The target is a type II toxin-antitoxin system VapC family toxin from Sphingomonas.

Target sequence: MRSVDTNIVLRYILNDDPAQAEIALQILSQPCFVGLGVLMEAAWVMRSIYGLPRPSIAGALETFVAIETVRVADETGVRWAIDRFRDHGADFADMLHIVASKGASSFASFEKHLAKQAGPATPVPIERPS

Starting nanobody, numbered sequentially along the chain: QVQLVESGGGLVQAGGSLRLSCAASGYPLFLYAVGWFRQAPGKEREGVAAMDVGGKEILYADSVKGRFTISRDKGKNTVYLQMDSLKPEDTATYYCAARAGIIPLDKFEHWGQGTQVTVSS

Backbone model:
Amino acid sequence: MRSVDTNIVLRYILNDDPAQAEIALQILSQPCFVGLGVLMEAAWVMRSIYGLPRPSIAGALETFVAIETVRVADETGVRWAIDRFRDHGADFADMLHIVASKGASSFASFEKHLAKQAGPATPVPIERPS
Amino acid sequence: QVQLVESGGGLVQAGGSLRLSCAASGYPLFLYAVGWFRQAPGKEREGVAAMDVGGKEILYADSVKGRFTISRDKGKNTVYLQMDSLKPEDTATYYCAARAGIIPLDKFEHWGQGTQVTVSS
């Protein structure tokens, strides 16, 4: 099973370069692993470089991770993160950092709104240090 | 390149039904948004039905809503158009089309050769 970088994911999602999109299709036709960092970077590029609105990015990520050949490290965590990003004002990178912290006793952050953004189903309790 | 082959067209009386099939090869259709288009002689090709990659968004032309249903079979790499309550104005060549990717492109990139549907009075 291959692991794919951000560019493979973006060439498929956006199909903005036909030659590279064809190669990405060949790769994604077989089981692929997609890391949390790749998802985080893909979302950032779609927002910052392509100017896509939050609902479009969330929809694309949700559709992409649901593809039968796509494997992610923590499917439940990723779907939670997409939901918080789409509907609850959360930054996607922040949510994925919390997902990656499963097993820790708390996730410490100075952000005033992070606990509310993560909500009661957060994988790790949010701690605001003083 | 994905290759698309339509089948299931034919002659049918008004009020009848047909089921069109679109078999894909080369690549799995689950990586594509798919659609059905039609073109009557002397008219421009028009969209009939479309389904996105995830199957979450399905669109129909107003003229076919409630009569036609787009669907797909995950195991057969095939997309269908179920056409019920057919009318003479549905007479056209029907084309299957596919578009790779998730974020919308304005145009479908891959096309079949078409299958004729003729609806008699």

All structures and binding effects here were predicted by computation, and none was measured.

The first design changed L to W at position 105, in the binder's CDR3, and predicted affinity was higher. The leucine had rested against target N15, whereas the tryptophan found no lasting partner. Nearby, binder I103 gained contact with target S56, so the larger ring may have helped indirectly by changing how the loop sat. This design became the current lead.

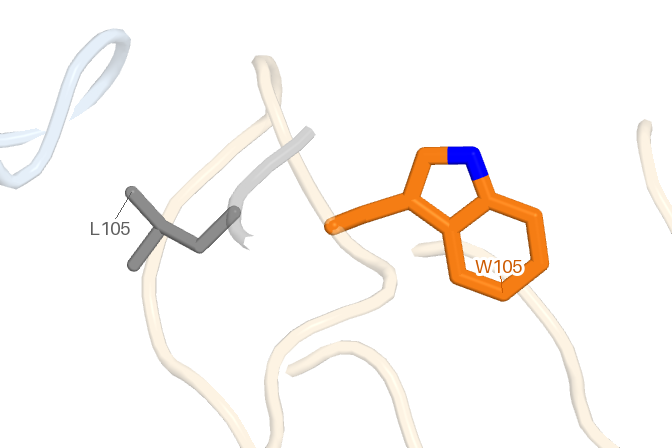
L to W at position 105, with the old side chain gray and the new one orange; target residues, blue in close-ups, are too distant to appear here. Throughout, dashed lines are the polar contacts of just the one model drawn; a bond that most other predictions lack is treated as absent in the text.

The next design combined P to L at position 28 in CDR1 with I to F at position 103 in CDR3. By the model, it was much less likely to bind. The proline had sat against target S29, which the leucine only grazed. The phenylalanine kept the backbone hydrogen bond to target I13 and the contacts with S56 and A60, while adding nonpolar contact with I13 and L52. More contact did not make a better design, though the two effects could not be separated.

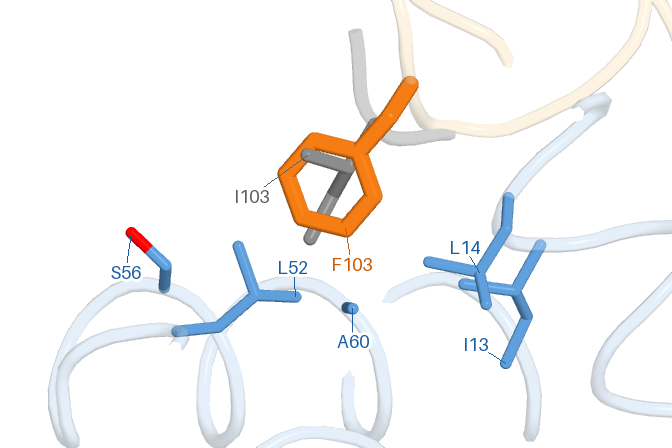
I to F at position 103, with target I13, L14, L52, S56 and A60.

Changing W back to L at position 105, together with E to Q at position 109 in CDR3, lowered predicted affinity. Glutamine, an uncharged counterpart of glutamate, still hydrogen-bonded to target N15. Binder I103 traded its contact with target S56 for one with I13. Giving up the tryptophan might have explained the decline alone, so the value of the charge stayed unclear.

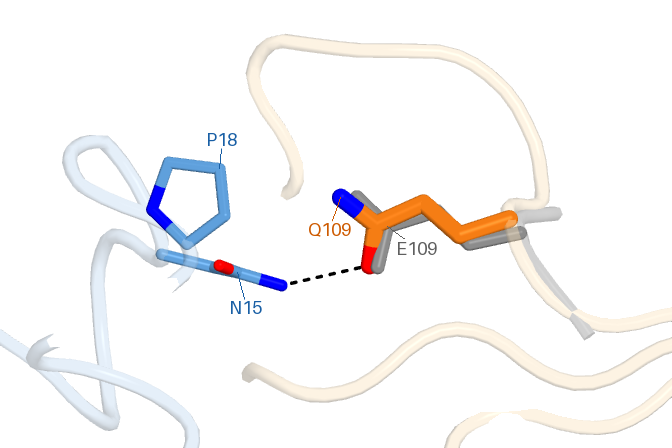
E to Q at position 109, with target N15 and P18.

With E to Y at position 109, predicted affinity was lower than for the current lead. The tyrosine only brushed target N15, to which glutamate had hydrogen-bonded. Binder Q1 and Y27 also lost their hydrogen bonds to target E22, suggesting that the bulky ring shifted the fit beyond its own site. A new salt bridge between binder K74 and target E68 did not make up the difference.

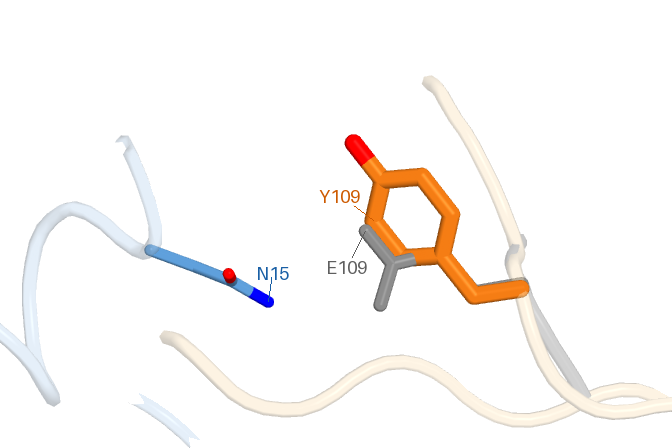
E to Y at position 109, beside target N15.

Another design paired Y to I at position 27 in CDR1 with R to S at position 99 in CDR3, and the model judged it less likely to bind. The tyrosine had lain along a target helix, touching L25 and hydrogen-bonding to E22 and Q26, while the arginine had leaned on target N15. Neither shorter replacement kept a stable contact, and either could have caused the decline.

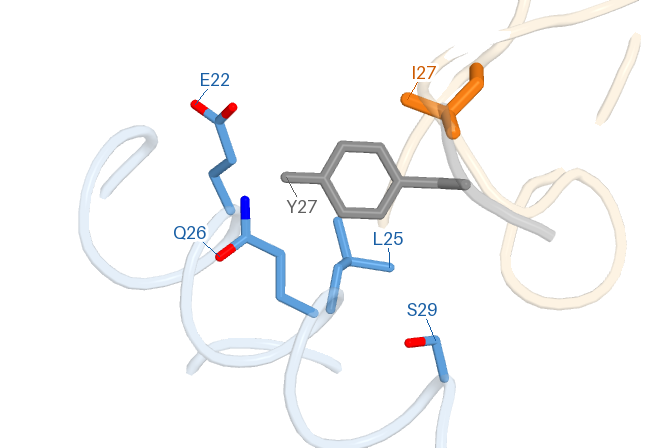
Y to I at position 27, with target E22, L25, Q26 and S29.

The substitution of G to H at position 101 in CDR3 made predicted affinity much lower. Glycine had lightly touched target Y12, I13 and N15. Histidine formed its own hydrogen bond to N15, but binder A100 lost its backbone bond to that residue and binder R99 lost contact with it too. The ring probably crowded a place where the loop's backbone needed to approach closely.

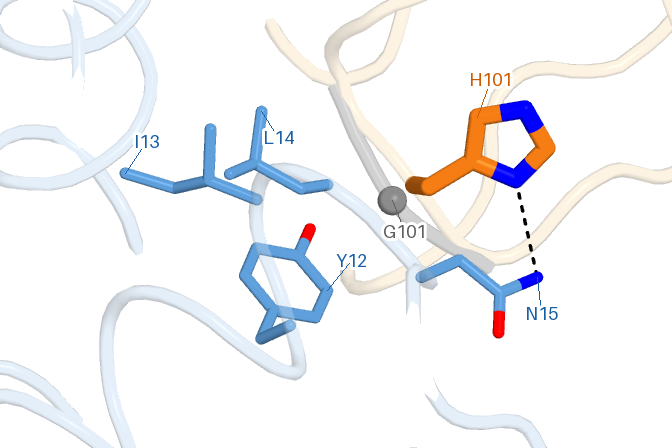
G to H at position 101, with target Y12, I13, L14 and N15.

Changing Y to T at position 27 left predicted affinity about the same, and the current lead was kept. Threonine touched target L25 but lacked the tyrosine's hydrogen bonds to E22 and Q26. New bonds, from binder Y32 to target E22 and from binder R99 to the backbone of target N15, may have compensated. The tyrosine thus appeared replaceable despite its extensive contacts.

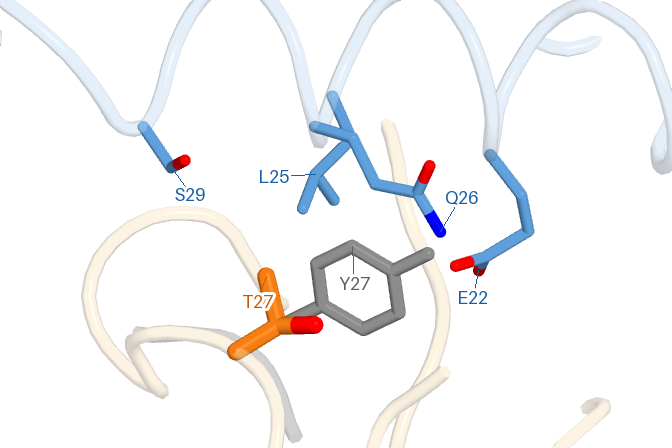
Y to T at position 27, with target E22, L25, Q26 and S29.

A design with L to E at position 31 in CDR1 was far less likely to bind, by the model. The leucine had nestled among target Y12, L25, L28 and I67, with its backbone hydrogen-bonded to Y12. With glutamate, the binder could not be placed reliably, so no new contacts could be read. The likely cause was the cost of burying a charge in a hydrophobic patch.

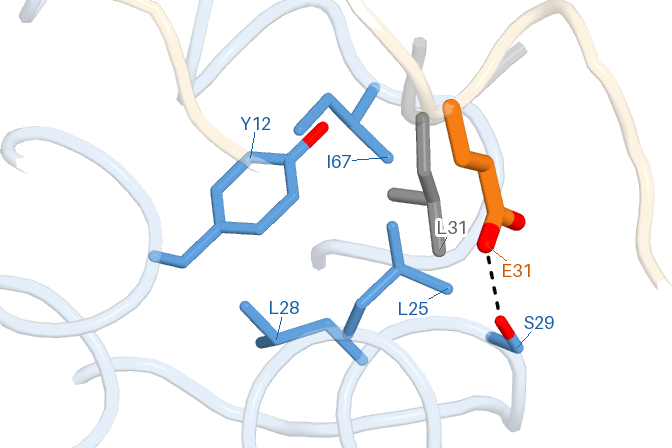
L to E at position 31, with target Y12, L25, L28, S29 and I67.

Next came Y to R at position 27 with G to S at position 101, and predicted affinity fell. Arginine replaced the tyrosine's broad contact along the helix with a salt bridge to target E22, and serine pressed against target N15. Even a small side chain may have been awkward at position 101, but this pair could not establish that.

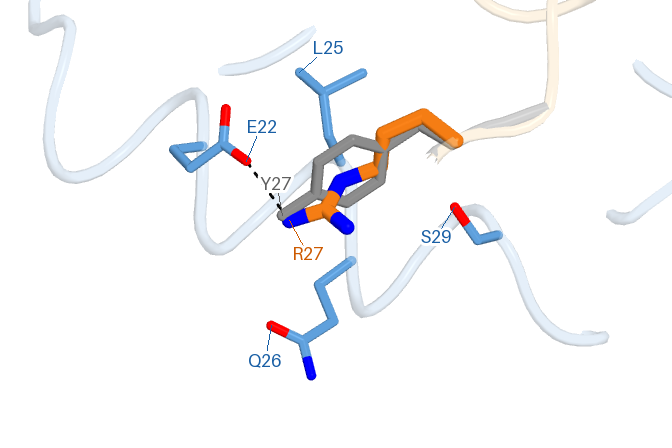
Y to R at position 27, with target E22, L25, Q26 and S29.

Changing P to N at position 104 in CDR3 made the nanobody more likely to bind, by the model. The proline had skimmed target L14, and the asparagine had no persistent contact. Around it, binder I103 moved from target S56 to the nonpolar L14 and L52, and binder R99 gained a hydrogen bond to the backbone of target N15. Removing proline's constraint on the backbone perhaps let the loop settle better. This became the current lead, carrying both N104 and W105.

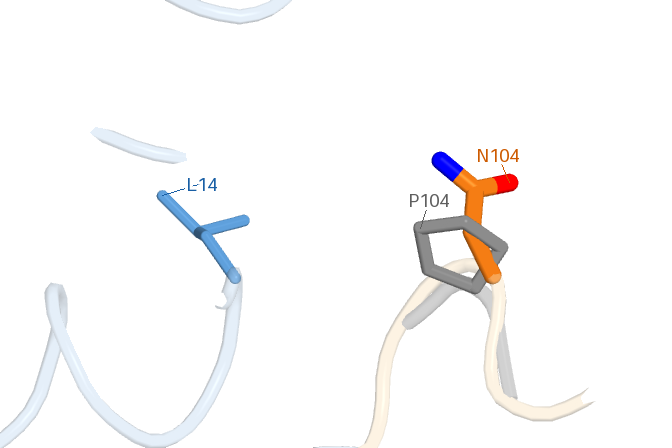
P to N at position 104, beside target L14.

On that background, L to N at position 31 gave a much lower predicted affinity. The leucine had fitted against target Y12, L25, L28, S29 and I67, whereas the asparagine design had no dependable binding arrangement. Asparagine is neutral and close to leucine in size, so the problem it shared with glutamate was probably polarity, with or without charge.

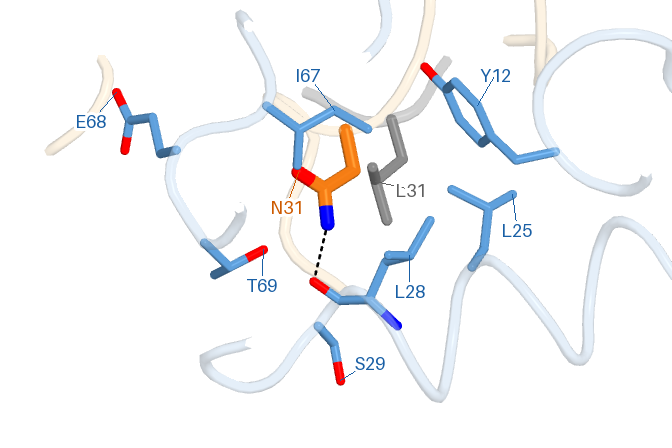
L to N at position 31, with target residues including Y12, L25, L28 and I67.

After P to I at position 28, predicted affinity dropped steeply. Like the leucine tried earlier, isoleucine made only glancing contact with target S29, where proline had sat closely. So small a contact change hardly explained the loss, and proline may instead have held CDR1 in a suitable shape. The result also suggested that losing P28 could have accounted for the earlier decline in the design carrying F103.

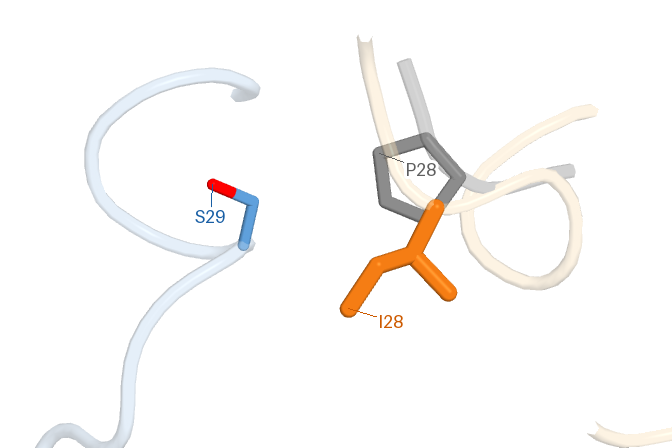
P to I at position 28, beside target S29.

Combining L to Y at position 31 with R to D at position 99 made binding far less likely, by the model. The leucine had occupied the hydrophobic patch and the arginine had bonded to the backbone of target N15, but no trustworthy placement emerged for their replacements. Tyrosine may have been too large, or the short, oppositely charged aspartate may have unsettled CDR3.

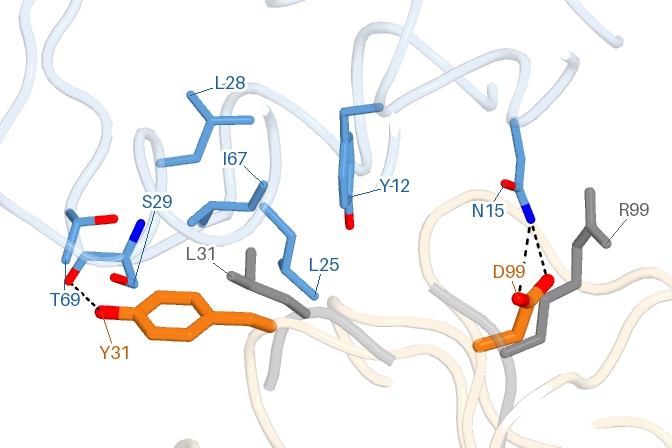
L to Y at position 31 and R to D at position 99, with target residues including Y12, N15, L25 and I67.

For E to R at position 109, predicted affinity was much lower. Arginine kept a hydrogen bond to target N15, bonded to its backbone as well, and reached target P18. In CDR1, however, P28 parted from target S29, and L31 lost its close fit with target Y12 and I67. The long cationic side chain seemed to gain local contacts at the expense of the hydrophobic patch.

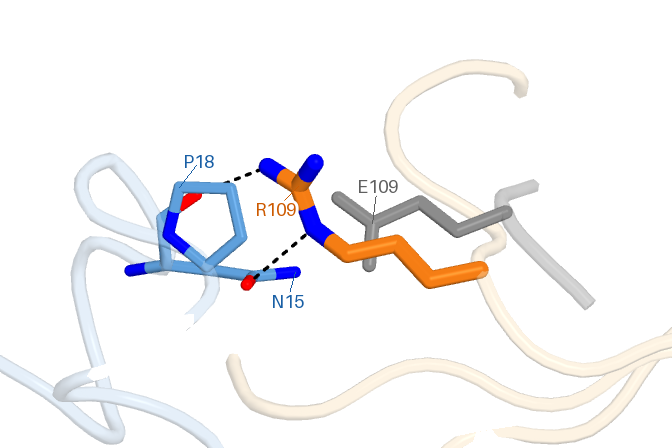
E to R at position 109, with target N15 and P18.

A design joining Y to F at position 32 in CDR1 with E to D at position 57 in CDR2 had higher predicted affinity. Both rings lay against target L25, and neither acidic residue steadily touched the target. Binder A100 regained contact with L25, while binder I103 lost target A60. Dropping the hydroxyl may have suited the nonpolar neighbor, but the contacts gave no clear explanation and neither substitution was tested alone. Both were carried forward.

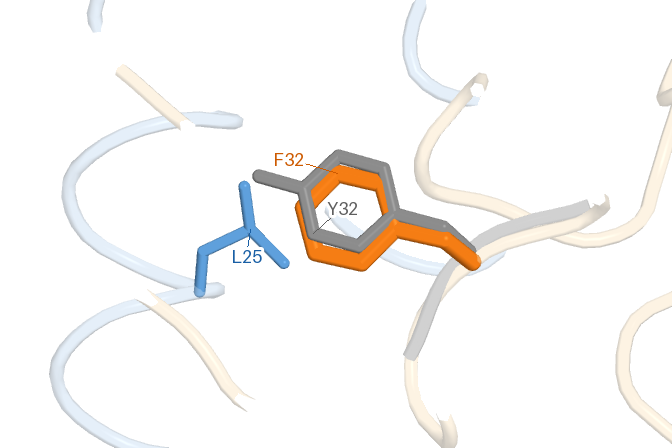
Y to F at position 32, beside target L25.

That design was the best overall. It differed from the start by F32, D57, N104 and W105, and its predicted affinity was much higher, with a confidently modelled interface.

Final sequence: QVQLVESGGGLVQAGGSLRLSCAASGYPLFLFAVGWFRQAPGKEREGVAAMDVGGKDILYADSVKGRFTISRDKGKNTVYLQMDSLKPEDTATYYCAARAGIINWDKFEHWGQGTQVTVSS

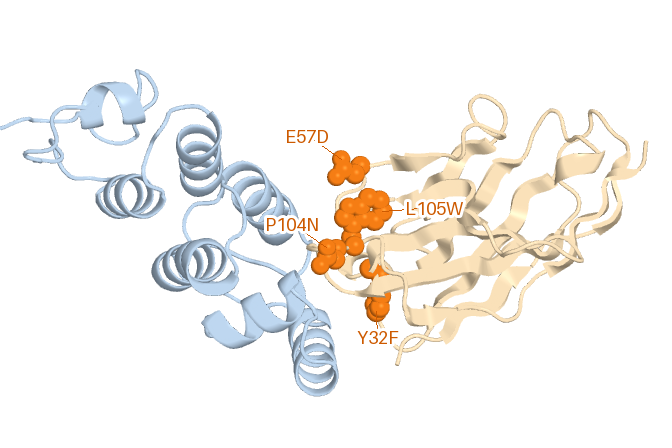
The final complex, with the target pale blue, the binder pale orange and the side chains changed from the start as orange spheres.

For this target, the predictions favored a CDR1 with leucine at position 31 against target Y12, L25, L28 and I67, proline at 28 beside target S29, and an aromatic ring at 32. Position 27 accepted tyrosine or threonine. In CDR3, they favored glycine at 101 and glutamate at 109 near target N15, with R99 retained, along with asparagine at 104 and tryptophan at 105, which appeared to help indirectly.

Binder I102 and I103 supplied nonpolar contact and backbone bonds to target I13, binder F30 covered target I67 to T69, and binder K56 formed a salt bridge with target E62, although none of these was varied alone. The predictions argued against polar residues at 31, replacing proline at 28 with a branched nonpolar side chain, and bulky residues at 101 or 109, even when they offered new hydrogen bonds.